# Designing a minibinder against a DUF35 protein

The target is a DUF35 domain-containing protein from Actinomycetes, and the binder has 83 residues.

Target sequence: MSEATEPLPGSAKPLPDVDDPLTAPFWAAARESRLVLPRCTHCSYLQWPPEPVCPECRHTGRAWHEFPARGRLWSFAVYHRALDPAFAADVPYAVGLIELDAGRKMYGTMVGDPDALRVGRRVRAVFDPVNEDVTFVRWEVDDPEPAT

Starting binder: GIRVEPEIVERTDSNGRPVPVLVLHIYDDDPVEDLIVPLAEGRSFLFIPLPPEARPGDRVRVNFRAPRSGEEIEVDVTITDDQ

Here is the predicted structure of the unmutated complex.
């Protein structure tokens, strides 16, 4: 399991190291509202999250490519704080596992009403600038609710 | 039917921090298929990162599609003191 792109909602406010060579192109592209991911130059495996060597063929060369920032919600989880009726806890919040149109899955925070989430719904990236250096890639539902 | 057993374990996130993770072990009525699926892709497992401040009594509702049957499954897990 990898959370290379963003921290979980409700956690301490860690910011990613946008200059980390393994992920810097992803963060630079996110600031431009683009989803950019690496492929191994030897076997074309889409490396997300990136690792120092390709998990498929163990070569070290990679090239970064832009992909459609769209996919389907493959699974999701909604987190609820323990009940204290006298206190309105923060959240609920939701984390989705997105099956990208490019073929790999990635985790991301879902924006919008958690009650609208359904497995299989189309989702698109929402680029959320939290400061001048960091833009998070989040996800939202991007279709009408299926009738069937 | 399908049986789902939750387990909470600790994993490491991309920043090197420990995070609790909810692991759902997914079992079909056909045990042979369970043995095949988990070894190949880990698709009999669903990993849900939890907030580090998760406490006993907090709830996580998870929705996913069973890997073999395609059945949509919803599981509610209450976090306990067990580790």
């Amino acid at each position: 399991m990898s959370e290379a792109t963003e921290p979980l909602p409700g956690s301490a406010k860690p910011l990613p190291d946008v200059d980390d060579p393994l992920t810097a192109p992803f963060w630079a592209a996110a600031r431009e509202s683009r989803l950019v991911l690496p492929r191994c130059t030897h076997c074309s495996y889409l490396q997300w999250p990136p690792e120092p060597v390709c998990p498929e063929c163990r070569h070290t060369g990679r090239a970064w490519h832009e992909f459609p920032a769209r996919g389907r919600l493959w699974s999701f989880a909604v987190y609820h704080r323990a009940l204290d009726p006298a206190f309105a806890a923060d959240v609920p919040y939701a984390v989705g596992l997105i099956e990208l149109d490019a073929g790999r899955k990635m985790y991301g925070t879902m924006v919008g009403d958690p009650d609208a989430l359904r497995v299989g719904r189309r989702v698109r990236a929402v680029f959320d600038p939290v400061n001048e250096d960091v833009t998070f890639v989040r996800w939202e539902v991007d279709d009408p609710e299926p009738a069937t | 039917g399908i049986r789902v057993e939750p387990e909470i374990v600790e994993r490491t996130d991309s920043n090197g921090r420990p995070v609790p993770v909810l692991v759902l072990h997914i079992y079909d009525d056909d045990p042979v298929e369970d043995l095949i699926v988990p070894l190949a892709e880990g698709r009999s497992f669903l990993f849900i990162p939890l907030p580090p401040e998760a406490r006993p009594g907090d709830r996580v509702r998870v929705n996913f599609r069973a890997p073999r049957s395609g059945e949509e499954i919803e599981v509610d897990v209450t976090i306990t003191d067990d580790q």

The binder's fourth strand lies alongside a target strand, with R59, R61 and N63 making backbone hydrogen bonds to target H80, V78 and F76. The preceding binder loop rests against target S75, A77, Y79, Y93 and Y107.

All structures here are computer models, and all binding effects are predicted from them rather than measured. Each round makes replacements in the template, the best binder so far.

## Round 1: E72W+I79M

On the binder's fifth strand, E72 rests against target V119 and I79 grazes target Y79. Applied to the template, the pair is predicted to disfavor binding. No reliable pose emerges, so the cause is unclear.

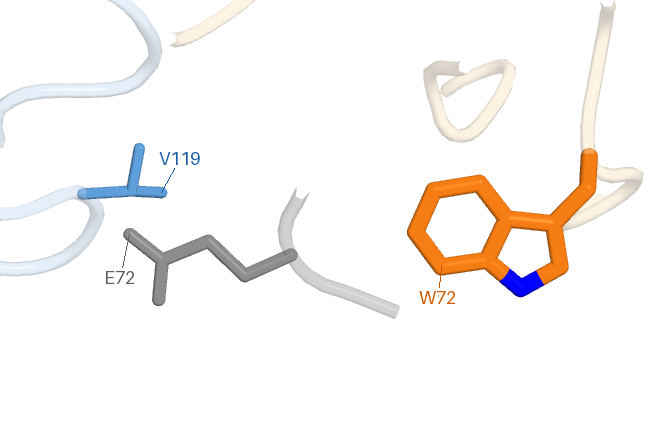
E72W near target V119, with the old side chain gray, the new one orange and target residues blue. Each close-up shows one of several predicted models, with close polar atoms joined by dashes; the description keeps to bonds found in a majority of the models.

## Round 2: D58K+V60D

Binder D58, on the fourth strand, forms a salt bridge with target R81 and hydrogen-bonds to target Y79 and the A82 backbone. Binder V60 leans on that same tyrosine. In simulations, the variant is predicted to bind less favorably than the template, with no dependable pose. Lysine may repel the arginine, while aspartate probably suits the aromatic ring poorly.

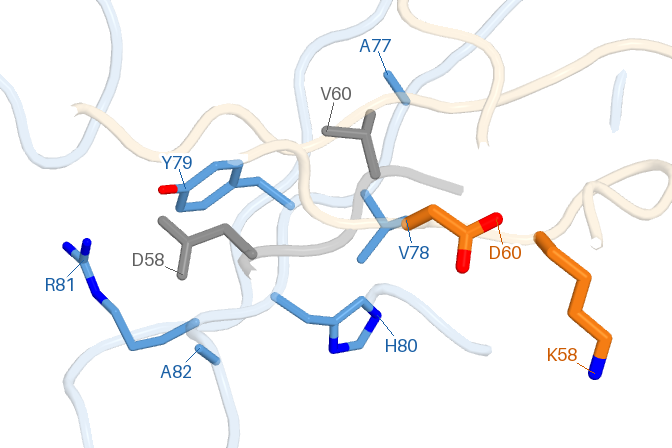
D58K+V60D beside target Y79, R81 and A82.

## Round 3: F47D+V62F

Binder loop residue F47 hydrogen-bonds through its backbone to target Y107, while strand residue V62 brushes target F76 and A77. With these replacements, the modelled complex weakens. Its pose is uncertain, and either the added charge or the added bulk could be responsible.

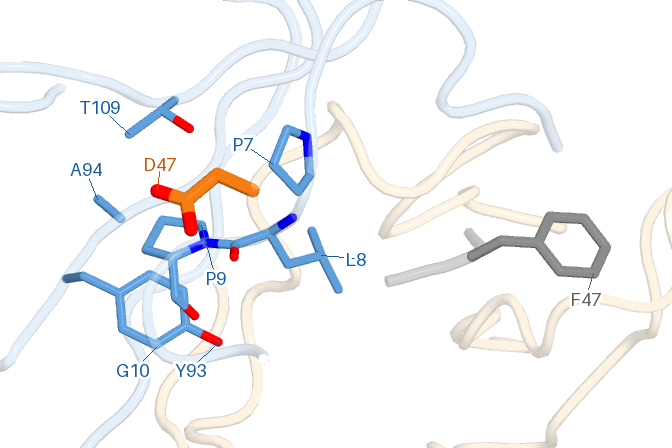
F47D with target P9, Y93 and T109.

## Round 4: D58I+F64R

Binder D58 pairs with target R81, and F64, along the same strand, lightly touches target W74, S75 and V119. Against the template, the variant ranks lower for predicted binding and has no clear pose. Isoleucine cannot form the salt bridge, and arginine may disturb the binder's own packing.

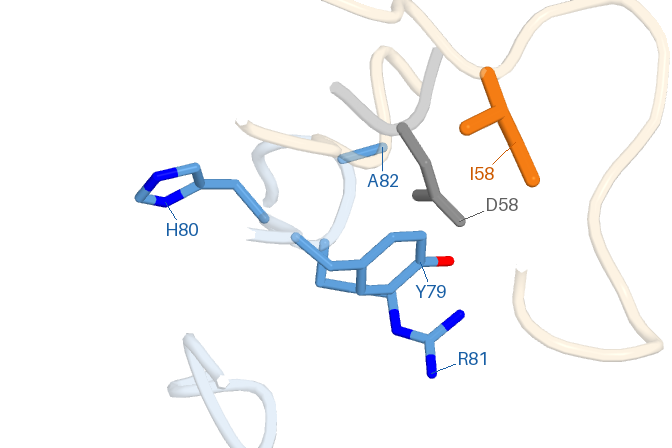
D58I beside target Y79, R81 and A82.

## Round 5: D58G+E72Y

The template's D58 engages target Y79, R81 and A82, and its E72 contacts target V119. Together, the replacements disfavor computed binding, leaving the placement unresolved. Glycine removes the carboxylate and loosens the backbone, though the tyrosine may also contribute.

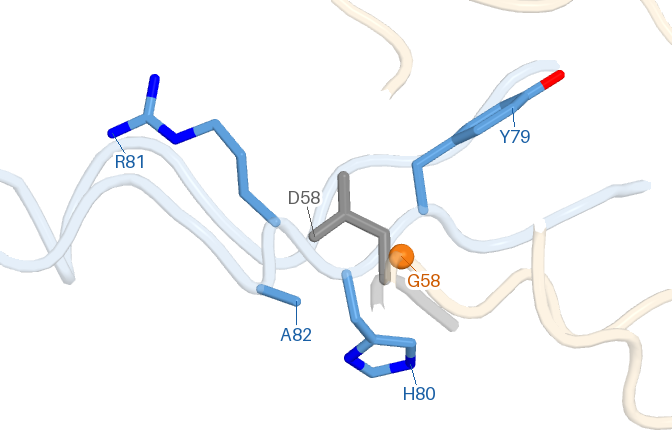
D58G near target Y79, R81 and A82.

## Round 6: P56K+E72T

Binder P56 sits in a loop without lasting target contact, while E72 lies against target V119. The variant is expected to bind about as favorably as the template, which is kept. Binder K56 makes no steady contact either, and T72 only skims the valine. Glutamate seems dispensable here.

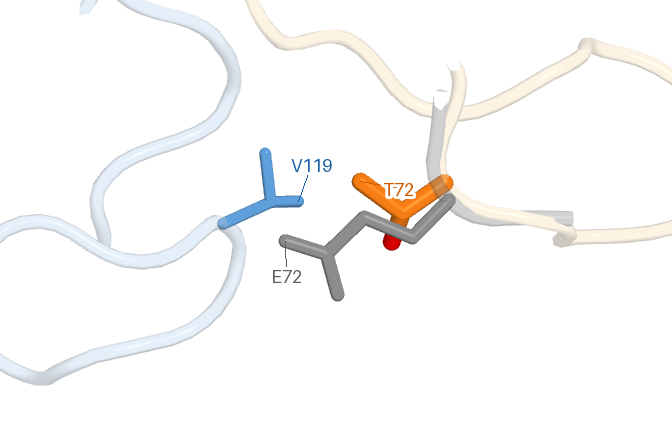
E72T beside target V119.

## Round 7: D58P

This replacement changes only the binder aspartate that bridges to target R81. Owing to D58P, the predicted complex weakens, and no trustworthy pose remains. Every replacement at 58 has removed the acid and fared worse, suggesting that it matters, although proline could also distort the strand.

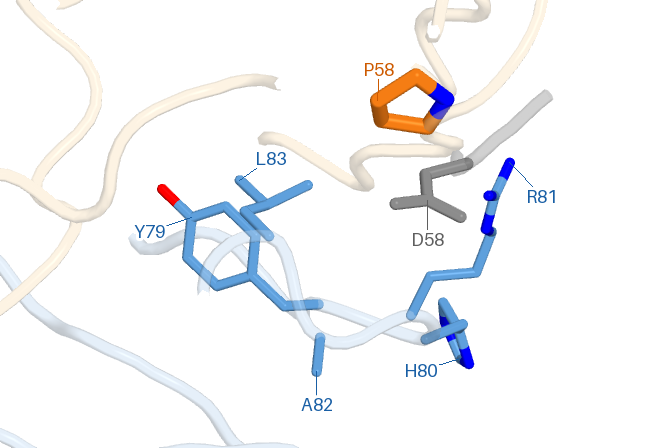
D58P with target Y79, R81 and A82.

## Round 8: R61L+V62T

Binder R61 pairs backbone to backbone with target V78, and V62 sits at the fringe of target F76 and A77. Compared with the template, the variant ranks lower for modelled binding, without a settled pose. Both new residues could keep the backbone bonds, so the contacts leave this unexplained.

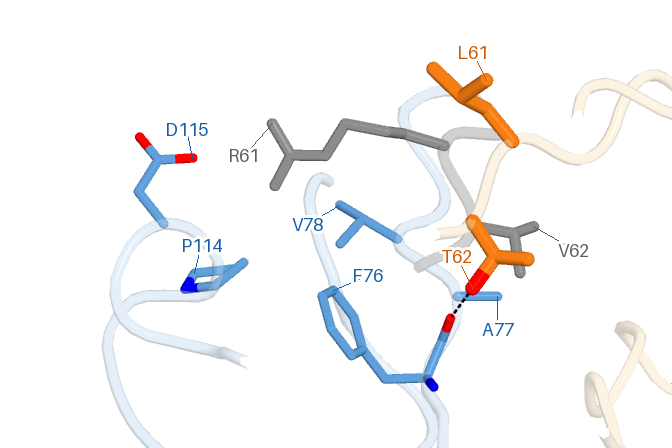
R61L+V62T near target F76, A77 and V78.

## Round 9: D58Y+R59Q

Next to the binder's salt-bridging D58, R59 pairs with the backbone of target H80. Applied to the template, these replacements are expected to disfavor binding. The model finds no convincing arrangement. Losing the acid is again a plausible cause, but the glutamine's share is unknown.

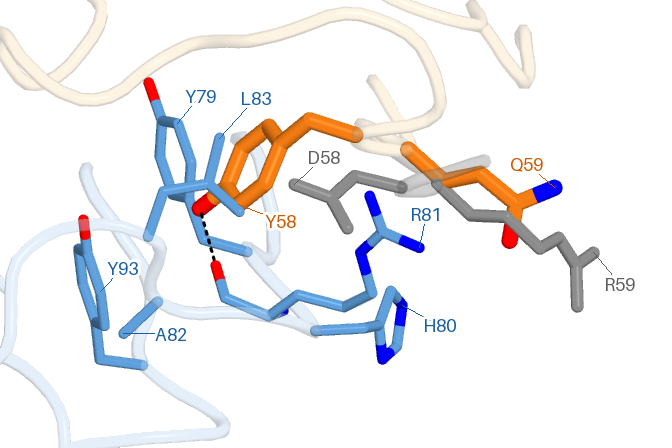
D58Y+R59Q beside target Y79, H80 and R81.

## Round 10: S44E+F47L

In the binder loop, S44 has no steady target contact, and the F47 backbone bonds to target Y107. In simulations, this variant is predicted to bind far more favorably, and it becomes the template.

The pose shifts. Binder L47 packs against target T23, W27 and W48, while E44 just reaches target P49. The binder's third strand joins in: L35 meets target S75, and I36 and P38 make backbone hydrogen bonds to target Y107 and Y79. Binder R17, I48 and D58 give up, respectively, packing on target P14, packing on A77 and the hydrogen bond to Y79.

Leucine may fit the tryptophan patch better than a rigid ring, but the gain belongs to the pair and its new pose.

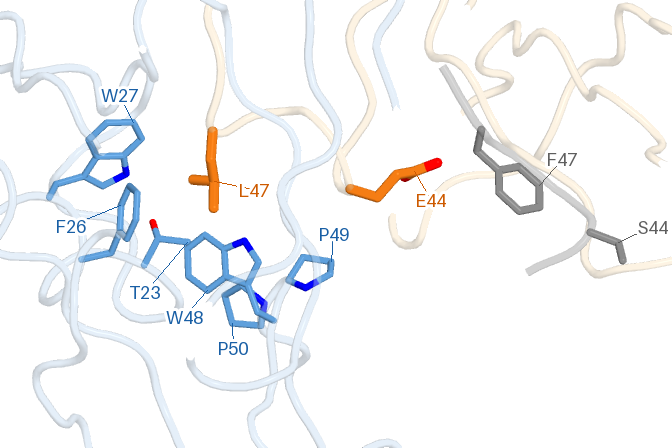
S44E+F47L with target T23, W27, W48 and P49.

## Round 11: L47M

Binder L47 lies against target T23, W27 and W48. With methionine there, the predicted complex holds about as before, and the template stays. Binder M47 keeps those neighbors and adds target F26 and P50, but binder P49 loses a backbone hydrogen bond to target Y93. Either flexible hydrophobic side chain appears adequate.

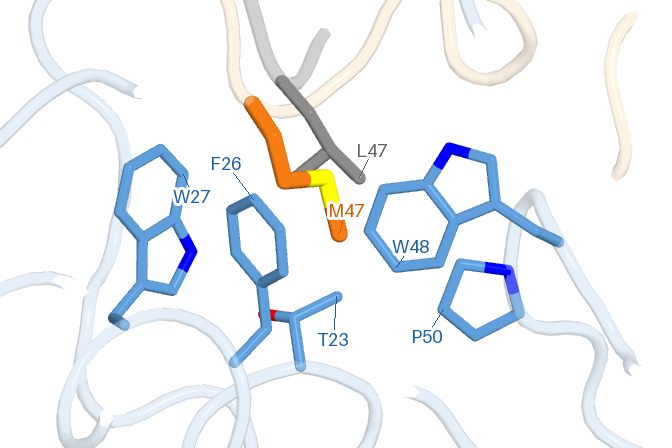
L47M among target T23, F26, W27, W48 and P50.

## Round 12: R43W+R61H

Binder loop residue R43 grazes target L22, while R61 both pairs with and packs against target V78. Benchmarked against the template, the variant ranks far lower for predicted binding, and its pose is unreliable. Arginine's long stem may cover the valine better than histidine or the earlier leucine, though neither was tried alone.

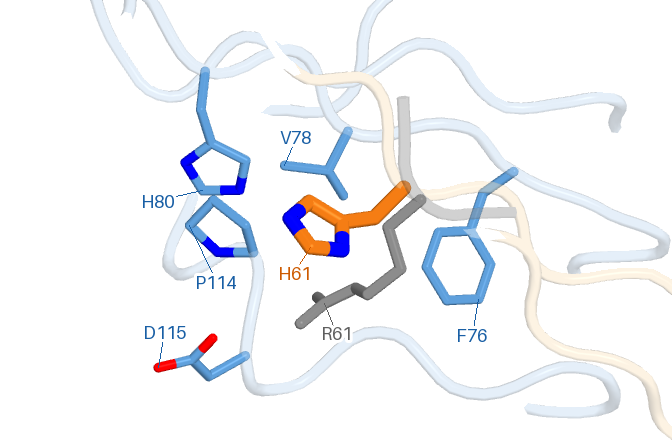
R61H near target F76, V78 and D115.

## Round 13: F64V

Binder F64 makes only glancing contact with target W74, S75 and V119. Applied to the template, F64V strongly disfavors computed binding, and no credible pose is found. Such light contacts hardly explain the loss. The ring may instead support the binder's fold, which would also fit the earlier F64R result.

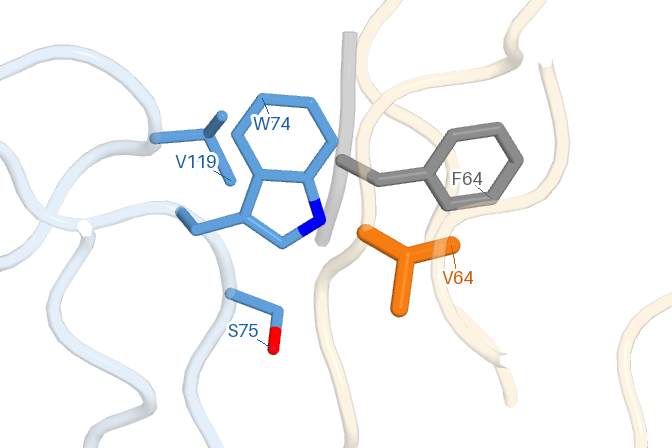
F64V near target W74, S75 and V119.

## Round 14: F45L+L50F

In the binder loop, F45 rests on target Y107, and L50 brushes target Y93 and V95. The variant is predicted to bind about as favorably as the template, so neither replacement is kept. Binder L45 has no steady contact, while F50 packs against target F136 and R138. Nearby, binder P49 gains a backbone hydrogen bond to target T109, but binder P51 leaves target Y93. These and other exchanges seem to cancel.

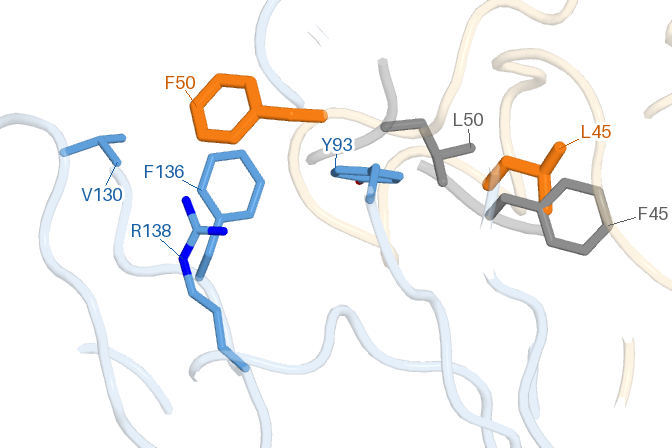
F45L+L50F with target Y93, F136 and R138.

## Round 15: P31A+I48V

Binder P31, on the third strand, has no steady target contact, while loop residue I48 lies on target Y107 and G108. With both replacements, the modelled complex strengthens, and the variant becomes the template.

Binder V48 packs against target P16, W27 and F136 and makes a backbone hydrogen bond to target T109. Binder P49 gains target R138, although binder E41, L47 and D58 lose packing on target P14, W27 and R81, respectively. A reseated loop probably helps. Binder A31 still makes no steady contact, but an indirect contribution is possible.

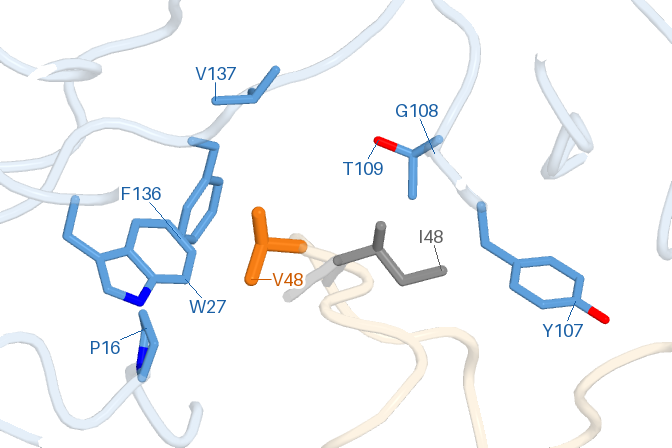
I48V among target P16, W27, T109 and F136.

## Round 16: V48R

Binder V48 touches target P16, W27 and F136, with its backbone bonded to target T109. Against the template, V48R ranks higher for predicted binding and is carried forward. Arginine keeps these contacts except the tryptophan, and binder D58 regains packing on target R81. No new salt bridge explains the gain. Its stem may supply the hydrophobic packing while its charged tip stays solvated.

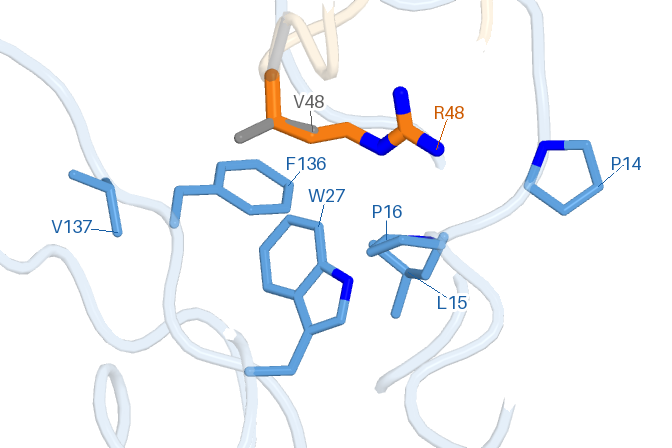
V48R near target P16, W27 and F136.

## Round 17: P38Y+R59Y

Binder P38 packs on target Y107 and bonds through its backbone to target Y79, while binder R59 pairs with target H80. Applied to the template, the tyrosines are predicted to disfavor binding strongly. No firm pose results. The large rings may crowd these close backbone contacts.

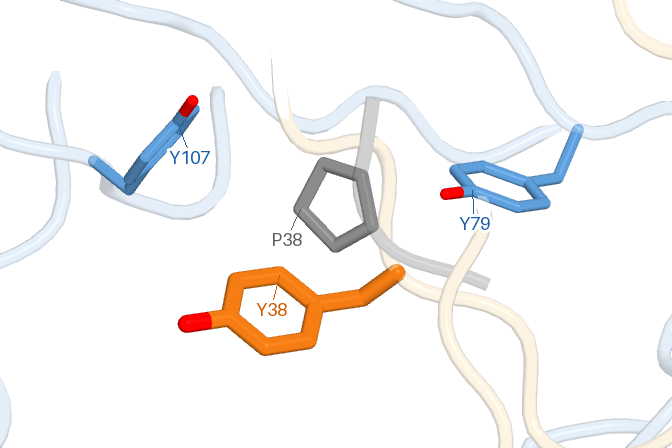
P38Y beside target Y79 and Y107.

## Round 18: E44M+F45W

Binder E44 contacts target P49, and binder F45 lies on target Y107. In simulations, the variant is predicted to bind far less favorably than the template.

The pose shifts, putting binder M44 on target Y107 and binder W45 on target W27. Binder R61 gains a salt bridge to target D115, but binder L46 leaves target T23, and binder R48 loses target P16 and its bond to T109. The new residues appear to pull the loop from a better seat.

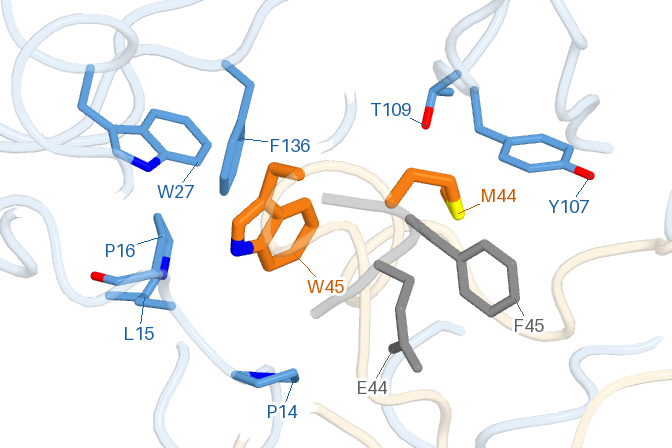
E44M+F45W with target P16, W27, Y107 and T109.

## Round 19: I36M+G57I

Binder I36 makes a backbone hydrogen bond to target Y107, and G57, at the start of the fourth strand, grazes target A82. With these replacements, the computed complex weakens greatly and lacks a dependable pose. Isoleucine may not tolerate glycine's backbone geometry, or methionine may support the third strand less well.

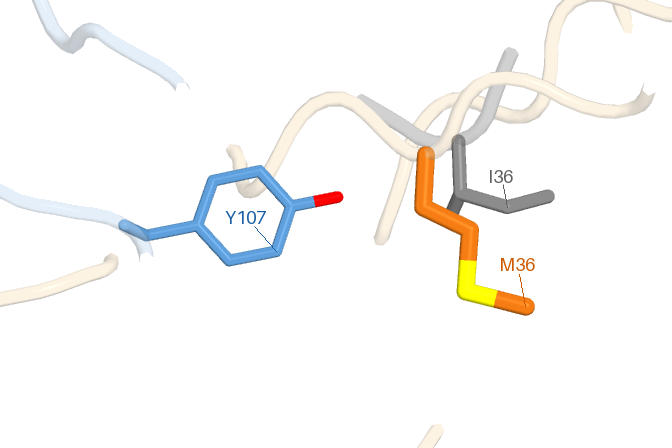
I36M beside target Y107.

## What this target wants

The best design comes from round 16 and carries P31A+S44E+F47L+I48R relative to the start. Its predicted binding is far better, and its interface is modelled with confidence.

Final binder: GIRVEPEIVERTDSNGRPVPVLVLHIYDDDAVEDLIVPLAEGREFLLRPLPPEARPGDRVRVNFRAPRSGEEIEVDVTITDDQ

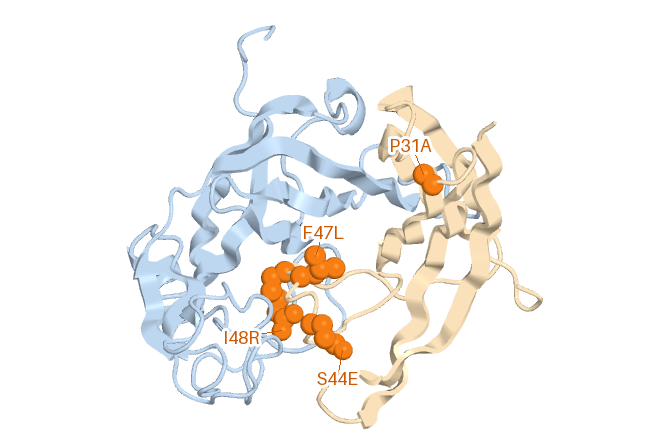
The final complex, with the target pale blue, the binder pale orange and side chains that differ from the start as orange spheres.

The predictions favor preserving the backbone pairing of binder R59, R61 and N63 with target H80, V78 and F76, along with the backbone bonds from binder I36 and P38 to target Y107 and Y79. They also favor an acid at binder position 58, facing target R81, and a large aromatic at 64, probably for internal support.

In the binder loop, they favor leucine or methionine at 47. In the final model, L47 lies against target V95, Y107, G108 and T109, while binder L46 covers target T23 and W48. Arginine is the best residue tried at binder position 48, packing on target P16 and F136 and bonding through its backbone to T109. Binder prolines 49, 51 and 52 all engage target Y93.

The models argue against removing the acid at binder position 58 or shrinking F64. Less certainly, since these changes came in pairs, they discourage a charge at 47 or 60 and extra bulk at 38, 44, 45 or 57. Added contacts appear to help only when the loop and strands stay well seated.